User: The target is a helix-turn-helix protein from Brevibacterium: MTGDDDFLQAFAQRLQRLRRKTGLPQEQVAFRSGLSVSTYSQLERGRMGINIKRLPELAGALDCDIVDLFTDHHIDRSGLTDETPATRAQRLTGRLD
The starting design is a 69-residue minibinder: PPPPYRGGYYPFDVFSVAYLLMALEAGEPVERVIEREREWARRHGADPEELRILIEIARKFAARLAAAA

A model of the two together, with the target as the first chain:
Amino acid sequence: MTGDDDFLQAFAQRLQRLRRKTGLPQEQVAFRSGLSVSTYSQLERGRMGINIKRLPELAGALDCDIVDLFTDHHIDRSGLTDETPATRAQRLTGRLD
Amino acid sequence: PPPPYRGGYYPFDVFSVAYLLMALEAGEPVERVIEREREWARRHGADPEELRILIEIARKFAARLAAAA
Repeated sequence: MTGDDDFLQAFAQRLQRLRRKTGLPQEQVAFRSGLSVSTYSQLERGRMGINIKRLPELAGALDCDIVDLFTDHHIDRSGLTDETPATRAQRLTGRLD
Repeated sequence: PPPPYRGGYYPFDVFSVAYLLMALEAGEPVERVIEREREWARRHGADPEELRILIEIARKFAARLAAAA
């Protein structure tokens, strides 16, 4: 769980940096990516994950390549190395955007 | 624990990407990583678009690792 939180925080910080480069407020990134402002705000706060189907529109809204959502941050991998097929299945049933 | 995702479950989310990137950084060949995710998608009935997106990310990241070497 600690590694999950570290990953979400790194992802959130990356989103904020990318948005600041565009000059867009959170509301505009949410609108352009088809997300509610509340959902986008929670993503930027490290409070939630998101289905990968939403990533192309999110990258487009942030004027970046899809892989840029995940690069230029070191991903904290300590907690992520224990995933099993069972825990992966449980995680993927746990939260919807 | 957080509430269940509404509308069911997703075979892939941002953590799926995290684990994929970790495998590539550890030196696994990209085609081995892709095949593992393709099997996961098959077993769990993933939307083909989700798998396509994941493969795109994997190949782009692998190319960036090769360029940085």
Where do they meet?

Model: The binder's first and third helices and a nearby loop cover the target's hydrophobic F7, F11, I52, I66 and F70, bordered by its charged K53, D65 and D68. Every structure and binding outcome here is computed, not measured.

User: Does the mutant with Y to M at position 10 and E to I at position 56 bind better than the starting design?

Model: No, they are predicted to be on par, so the start remains the running best. Binder loop residue 10 trades the target's N51 for its R88, A89 and L92. Residue 56 stops facing a like charge, the target's D65, but also leaves its I66, so gains and losses may cancel.

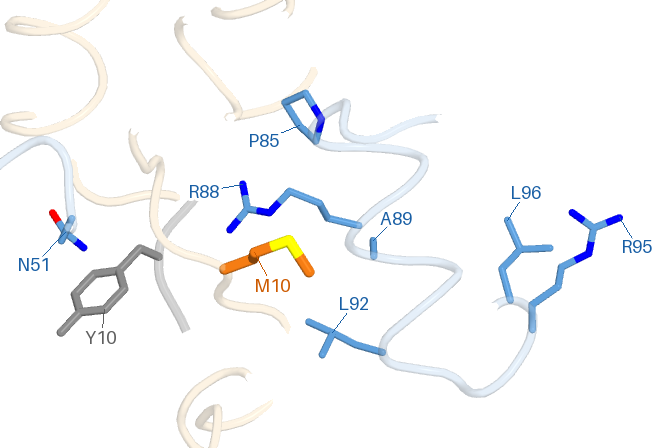
Y to M at position 10 near the target's N51, R88, A89 and L92, with the old side chain gray, the new one orange and target residues blue. Each close-up shows one of several predicted models, with close polar atoms joined by dashes; the description keeps to bonds found in a majority of the models.

User: Assume P to K at position 2 and F to V at position 12. Does binding drop?

Model: No, it is predicted to stay level. The binder's K2 finds no steady partner. Its V12 rests against the target's I52 as F12 does and adds a backbone hydrogen bond, suggesting this loop position needs no ring.

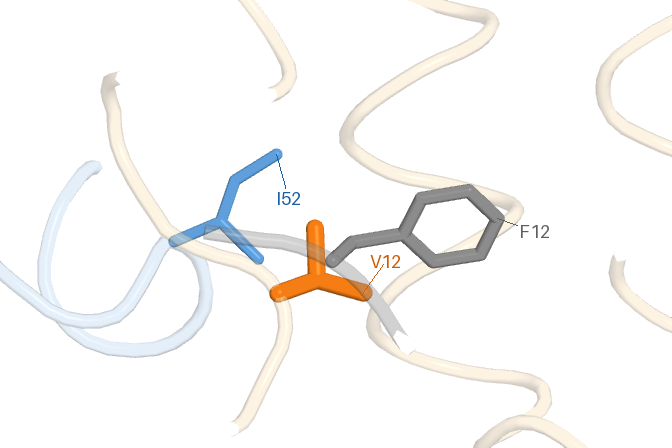
F to V at position 12 beside the target's I52, with the old binder overlaid on the new pose.

User: Are D to G at position 13 and F to Y at position 61 beneficial?

Model: Yes, they are predicted to help, and this becomes the running best. Binder residue 13 gives up a salt bridge with the target's R91 and merely grazes its I50, N51 and I52. Residue 61, in the third helix, keeps the target's V67 but leaves its T71. Glycine's flexibility may let the loop settle, though neither substitution is tested alone.

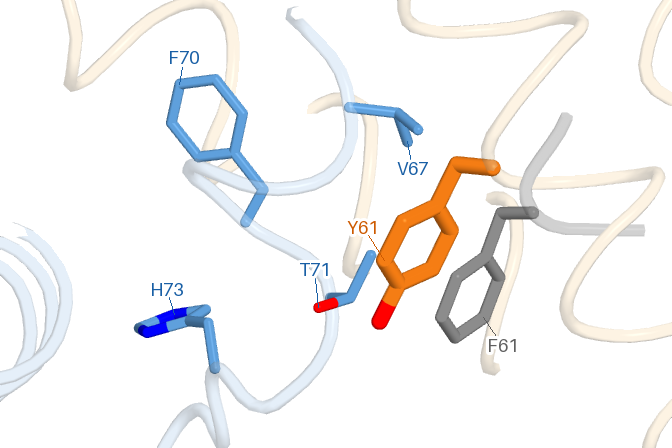
F to Y at position 61 near the target's V67, F70 and T71.

User: Would I regret ordering F to W at position 15 with I to Y at position 57?

Model: Probably; predicted binding gets far worse. In the binder's first helix, W15 keeps the target's D4, F7 and L8 and adds its L80 and L92. Binder residue 57, however, loses the target's I52 and F70, retaining only its I66. The larger rings may prevent close seating.

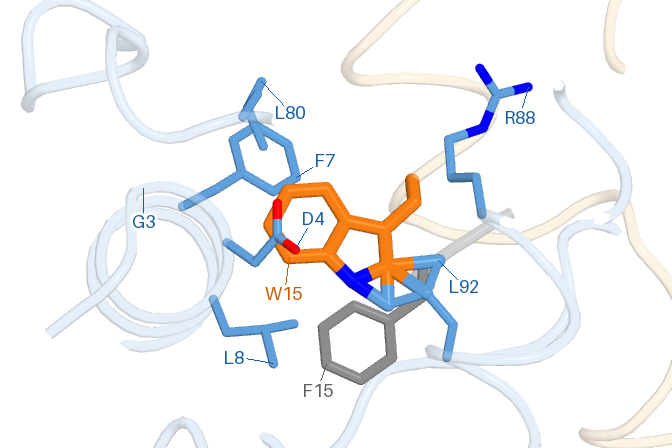
F to W at position 15 among the target's D4, F7, L8, L80 and L92.

User: Do R to Y at position 6 and F to R at position 15 undermine the running best?

Model: No, the mutant is predicted to keep pace. Binder residue 6 has no steady contact either way. Its R15 leaves the target's F7 and L8 but forms a salt bridge with D4 there, which may compensate.

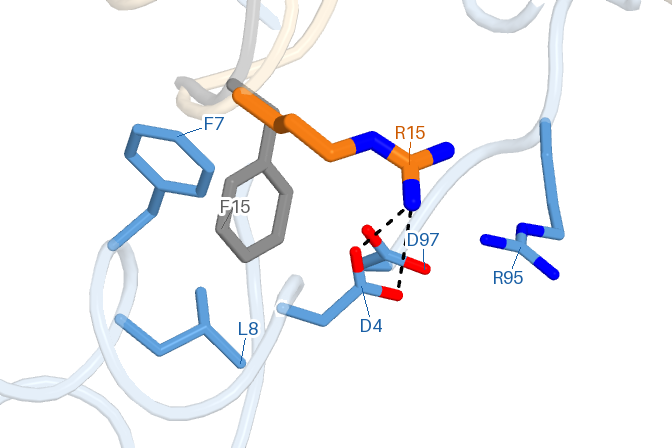
F to R at position 15 near the target's D4, F7 and L8.

User: Do G to Y at position 8 and A to M at position 18 make a better binder?

Model: No, the predictions put it on par. Binder loop residue 8 stays unengaged. In the first helix, M18 keeps the target's F7 and reaches its D4, a charged residue that probably offers methionine little.

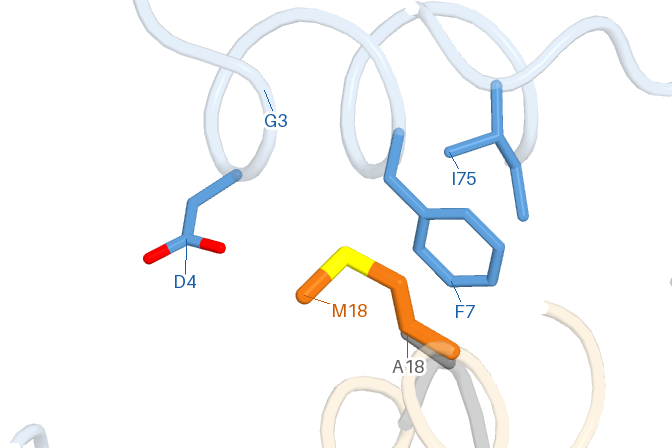
A to M at position 18 near the target's D4 and F7.

User: With Y to W at position 5 and L to A at position 54, does binding fall?

Model: No, it is expected to hold level. Binder residue 5 has no lasting contact before or after. Residue 54 nearly loses touch with the target's I52, suggesting that this third-helix contact is dispensable.

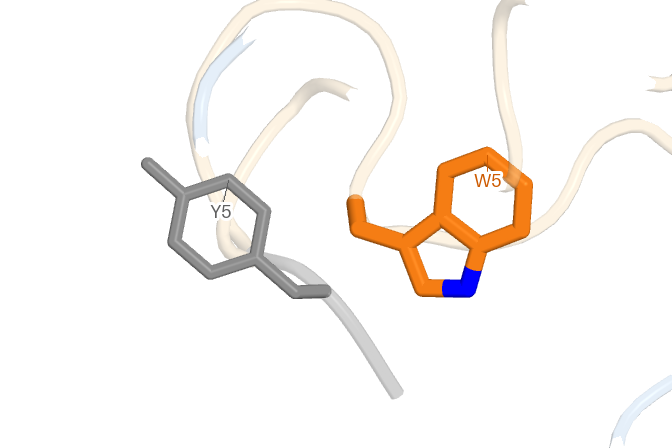
Y to W at position 5, with the old binder overlaid on the new pose and no target residue close enough to draw.

User: Can V to A at position 14 and L to D at position 21 be regarded as beneficial?

Model: No, they are predicted to be detrimental. Binder residue 14 loses the target's F7 and F11 and a backbone hydrogen bond to its I50. Residue 21 exchanges the target's F70 for a salt bridge with its R77, apparently too little to offset the lost hydrophobic cover.

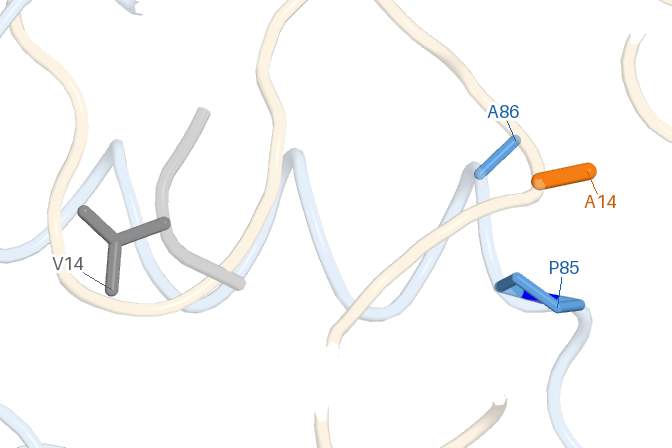
V to A at position 14, with the target's P85 and A86 drawn and the old binder overlaid on the new pose.

User: Is Y to E at position 5 with K to F at position 60 an order I'd regret?

Model: Probably; modelled binding is far poorer. Binder residue 5 remains unengaged. In the third helix, F60 still lies against the target's D65 and V67 but cannot form lysine's salt bridge with that aspartate, a plausible cause.

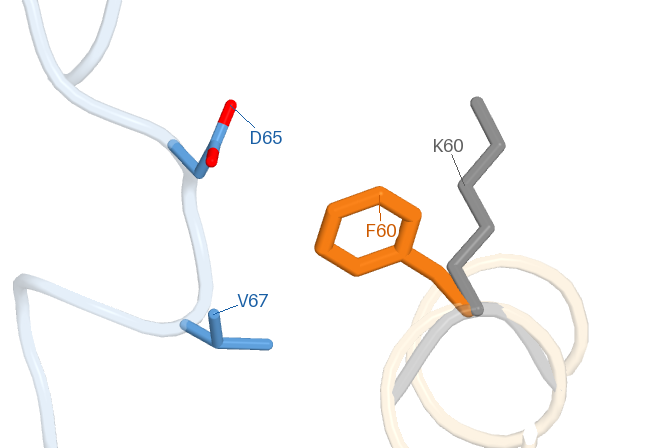
K to F at position 60 beside the target's D65 and V67, with the old binder overlaid on the new pose.

User: Do E to Q at position 25 and K to I at position 60 undercut the running best?

Model: Yes, severely, according to the prediction. The binder's Q25 gains the target's H74 and a hydrogen bond to its I75 backbone. Its I60 keeps only the target's V67, and backbone bonds to the target's I50 and I52 vanish. Both replacements of the binder's K60 remove its charge, suggesting it matters, although each has a companion substitution.

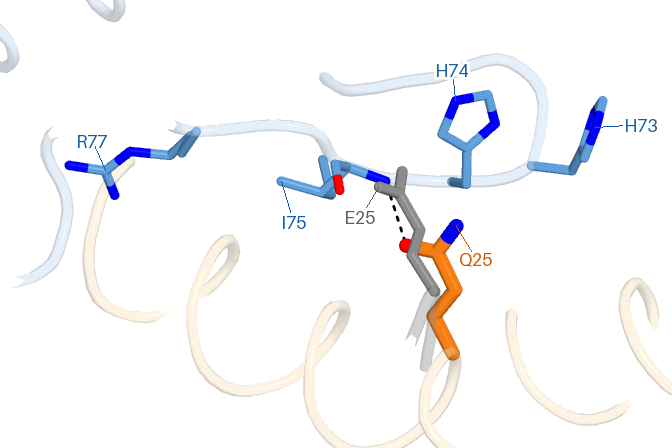
E to Q at position 25 near the target's H73, H74, I75 and R77.

User: Is the mutant with L to F at position 21 and H to Y at position 44 a better binder?

Model: No, it is predicted to be poorer. The binder's F21 meets the target's F70 as leucine does, and second-helix residue 44 only brushes the target either way. The pose shifts and the binder's V14 loses its backbone bond to the target's I50, perhaps because of the added bulk.

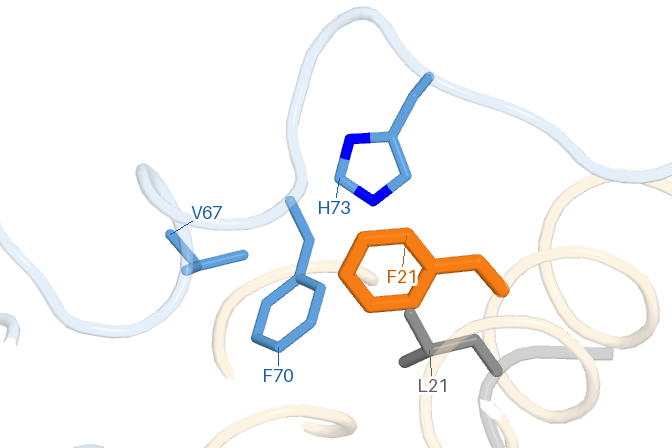
L to F at position 21 near the target's V67, F70 and H73.

User: Suppose A to W at position 23 and W to Y at position 40. Does binding drop?

Model: No, it is predicted to rise, making this the running best. The binder's W23 reaches the target's A86, where alanine only skims its P85. Binder residue 40 moves from the target's L96 to its R95. Both now contact the target's C-terminal stretch, but their shares of the gain cannot be separated.

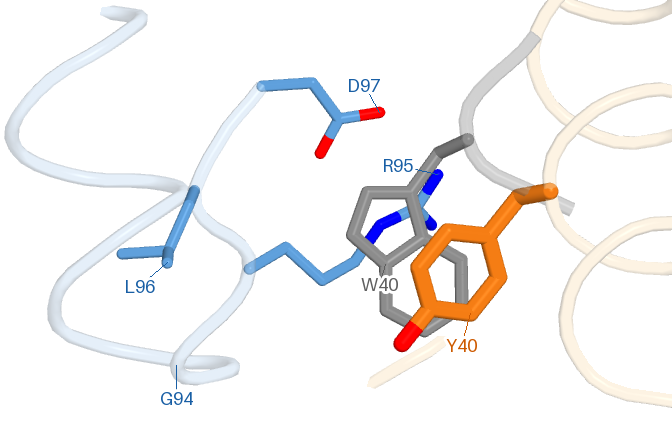
W to Y at position 40 near the target's R95 and L96.

User: Are V to A at position 17 and R to H at position 64 helpful?

Model: No, they are computed to be detrimental. The binder's A17 still touches the target's F70, with less hydrophobic surface to offer. Its H64, mostly uncharged, meets the target's T71 in place of arginine's salt bridge with the target's D68. Either could account for the decline.

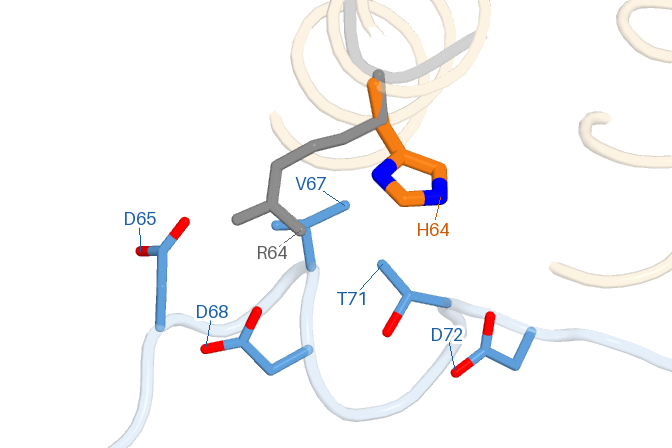
R to H at position 64 near the target's D65, D68 and T71.

User: Would I regret P to T at position 3 with Y to F at position 5?

Model: Not really; predicted binding is about unchanged. Binder residue 3 loses a faint touch on the target's D4. Residue 5 loses the target's M48 and a hydrogen bond to its R47 backbone, so these N-terminal contacts seem expendable.

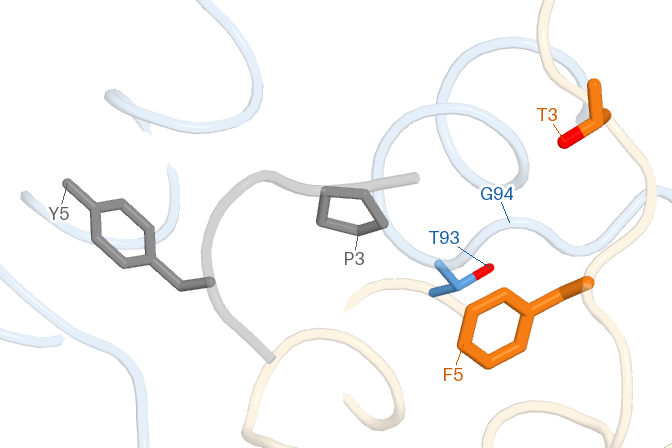
Y to F at position 5 and P to T at position 3, with the target's T93 and G94 drawn and the old binder overlaid on the new pose.

User: Do L to A at position 21 and M to I at position 22 undermine binding?

Model: No, it keeps pace in the predictions. Binder residue 21 lets go of the target's F70, while residue 22 trades the target's I75 for its P85 and A89. The binder's F12 and I57 gain the target's I52, possibly making up the difference.

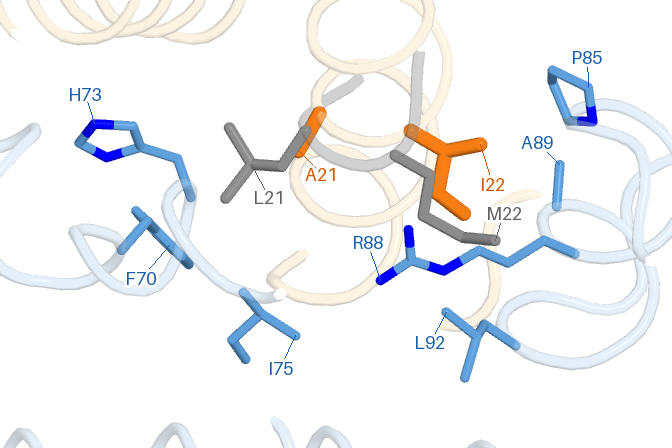
M to I at position 22 and L to A at position 21 near the target's F70, I75, P85 and A89.

User: Do F to L at position 15 and A to Y at position 18 give a better binder?

Model: Yes, it is predicted to be better and becomes the running best. The binder's L15 preserves contact with the target's D4, F7 and L8. Its Y18 extends beyond the target's F7 to F11 and F70, hydrogen bonding to that F11's backbone. Tyrosine plausibly fills an aromatic pocket, with the smaller leucine perhaps making room.

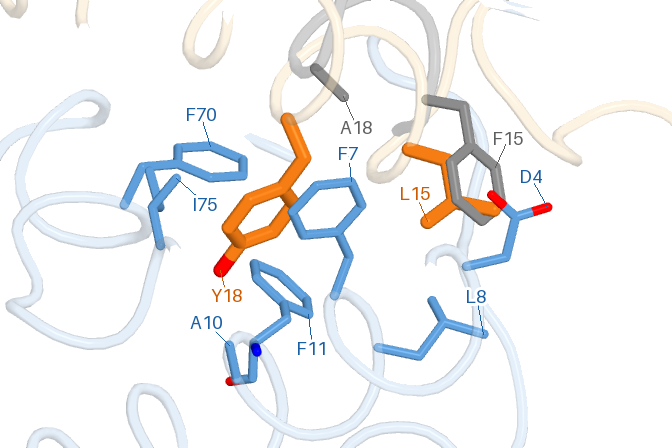
A to Y at position 18 and F to L at position 15 among the target's D4, F7, L8, F11 and F70.

User: Assume V to I at position 14 and I to M at position 53. Is binding weakened?

Model: Yes, it is predicted to drop. The binder's I14 adds the target's L8 and F70, while its M53 keeps the target's I52, K53 and P56. Those contacts don't explain the decline, though the binder's V17 and E56 lose the target's I52 and I66, respectively.

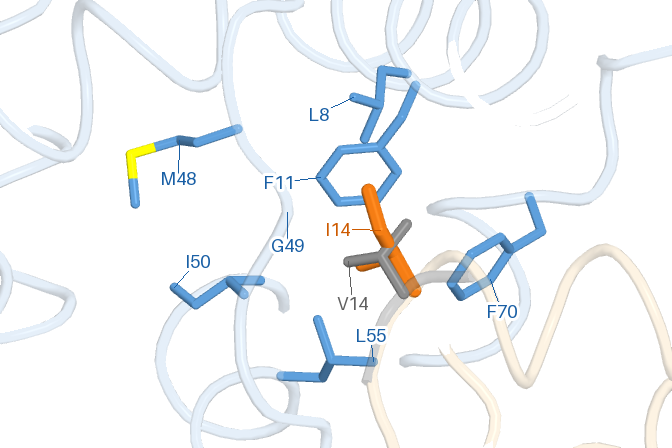
V to I at position 14 among the target's L8, F11, G49, I50 and F70.

User: Are Y to P at position 10 and Y to L at position 18 beneficial?

Model: No, they are predicted to be detrimental. Binder residue 10 is unengaged either way. Its L18 keeps the target's F7 and F70 and gains its H73, but loses both the packing and the hydrogen bond with its F11. That supports tyrosine's role, though proline could also distort the loop.

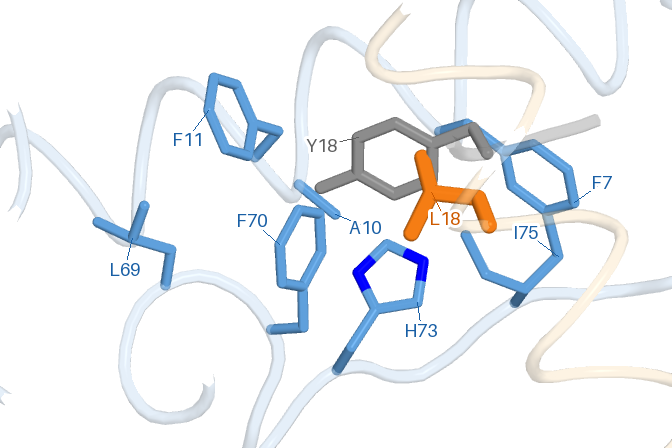
Y to L at position 18 near the target's F7, F11, F70 and H73.

User: Which design is best overall?

Model: It carries G13, L15, Y18, W23, Y40 and Y61, and is predicted to bind far better than the start, with a confidently modelled interface: PPPPYRGGYYPFGVLSVYYLLMWLEAGEPVERVIEREREYARRHGADPEELRILIEIARKYAARLAAAA

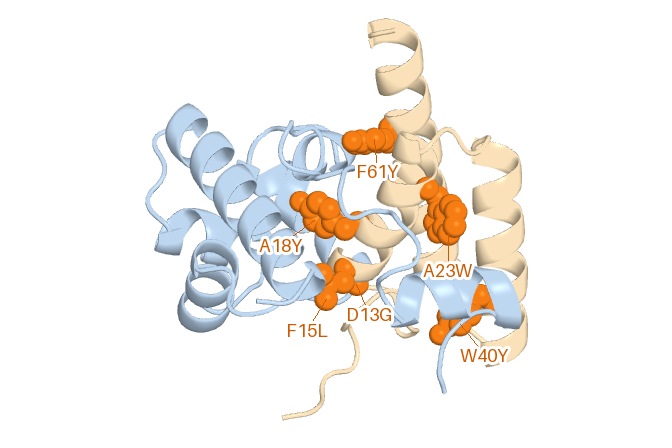
The final complex, with the target pale blue, the binder pale orange and side chains that differ from the start as orange spheres.

User: What does this target want from a binder?

Model: The predictions favor a snug hydrophobic center, though paired substitutions make individual assignments tentative. On the binder's first helix, that means V14, L15, V17 and Y18 covering the target's F7, L8, F11 and F70, with backbone bonds from binder residues 12 and 14 to the target's I52 and I50. On the third helix, they favor aliphatic I53 and I57 over the target's I52, and positive K60 and R64 facing its D65 and D68.

They argue against removing those charges, resizing the binder's V14, replacing its Y18 with leucine, placing aspartate or phenylalanine at its position 21, or combining large rings at its positions 15 and 57.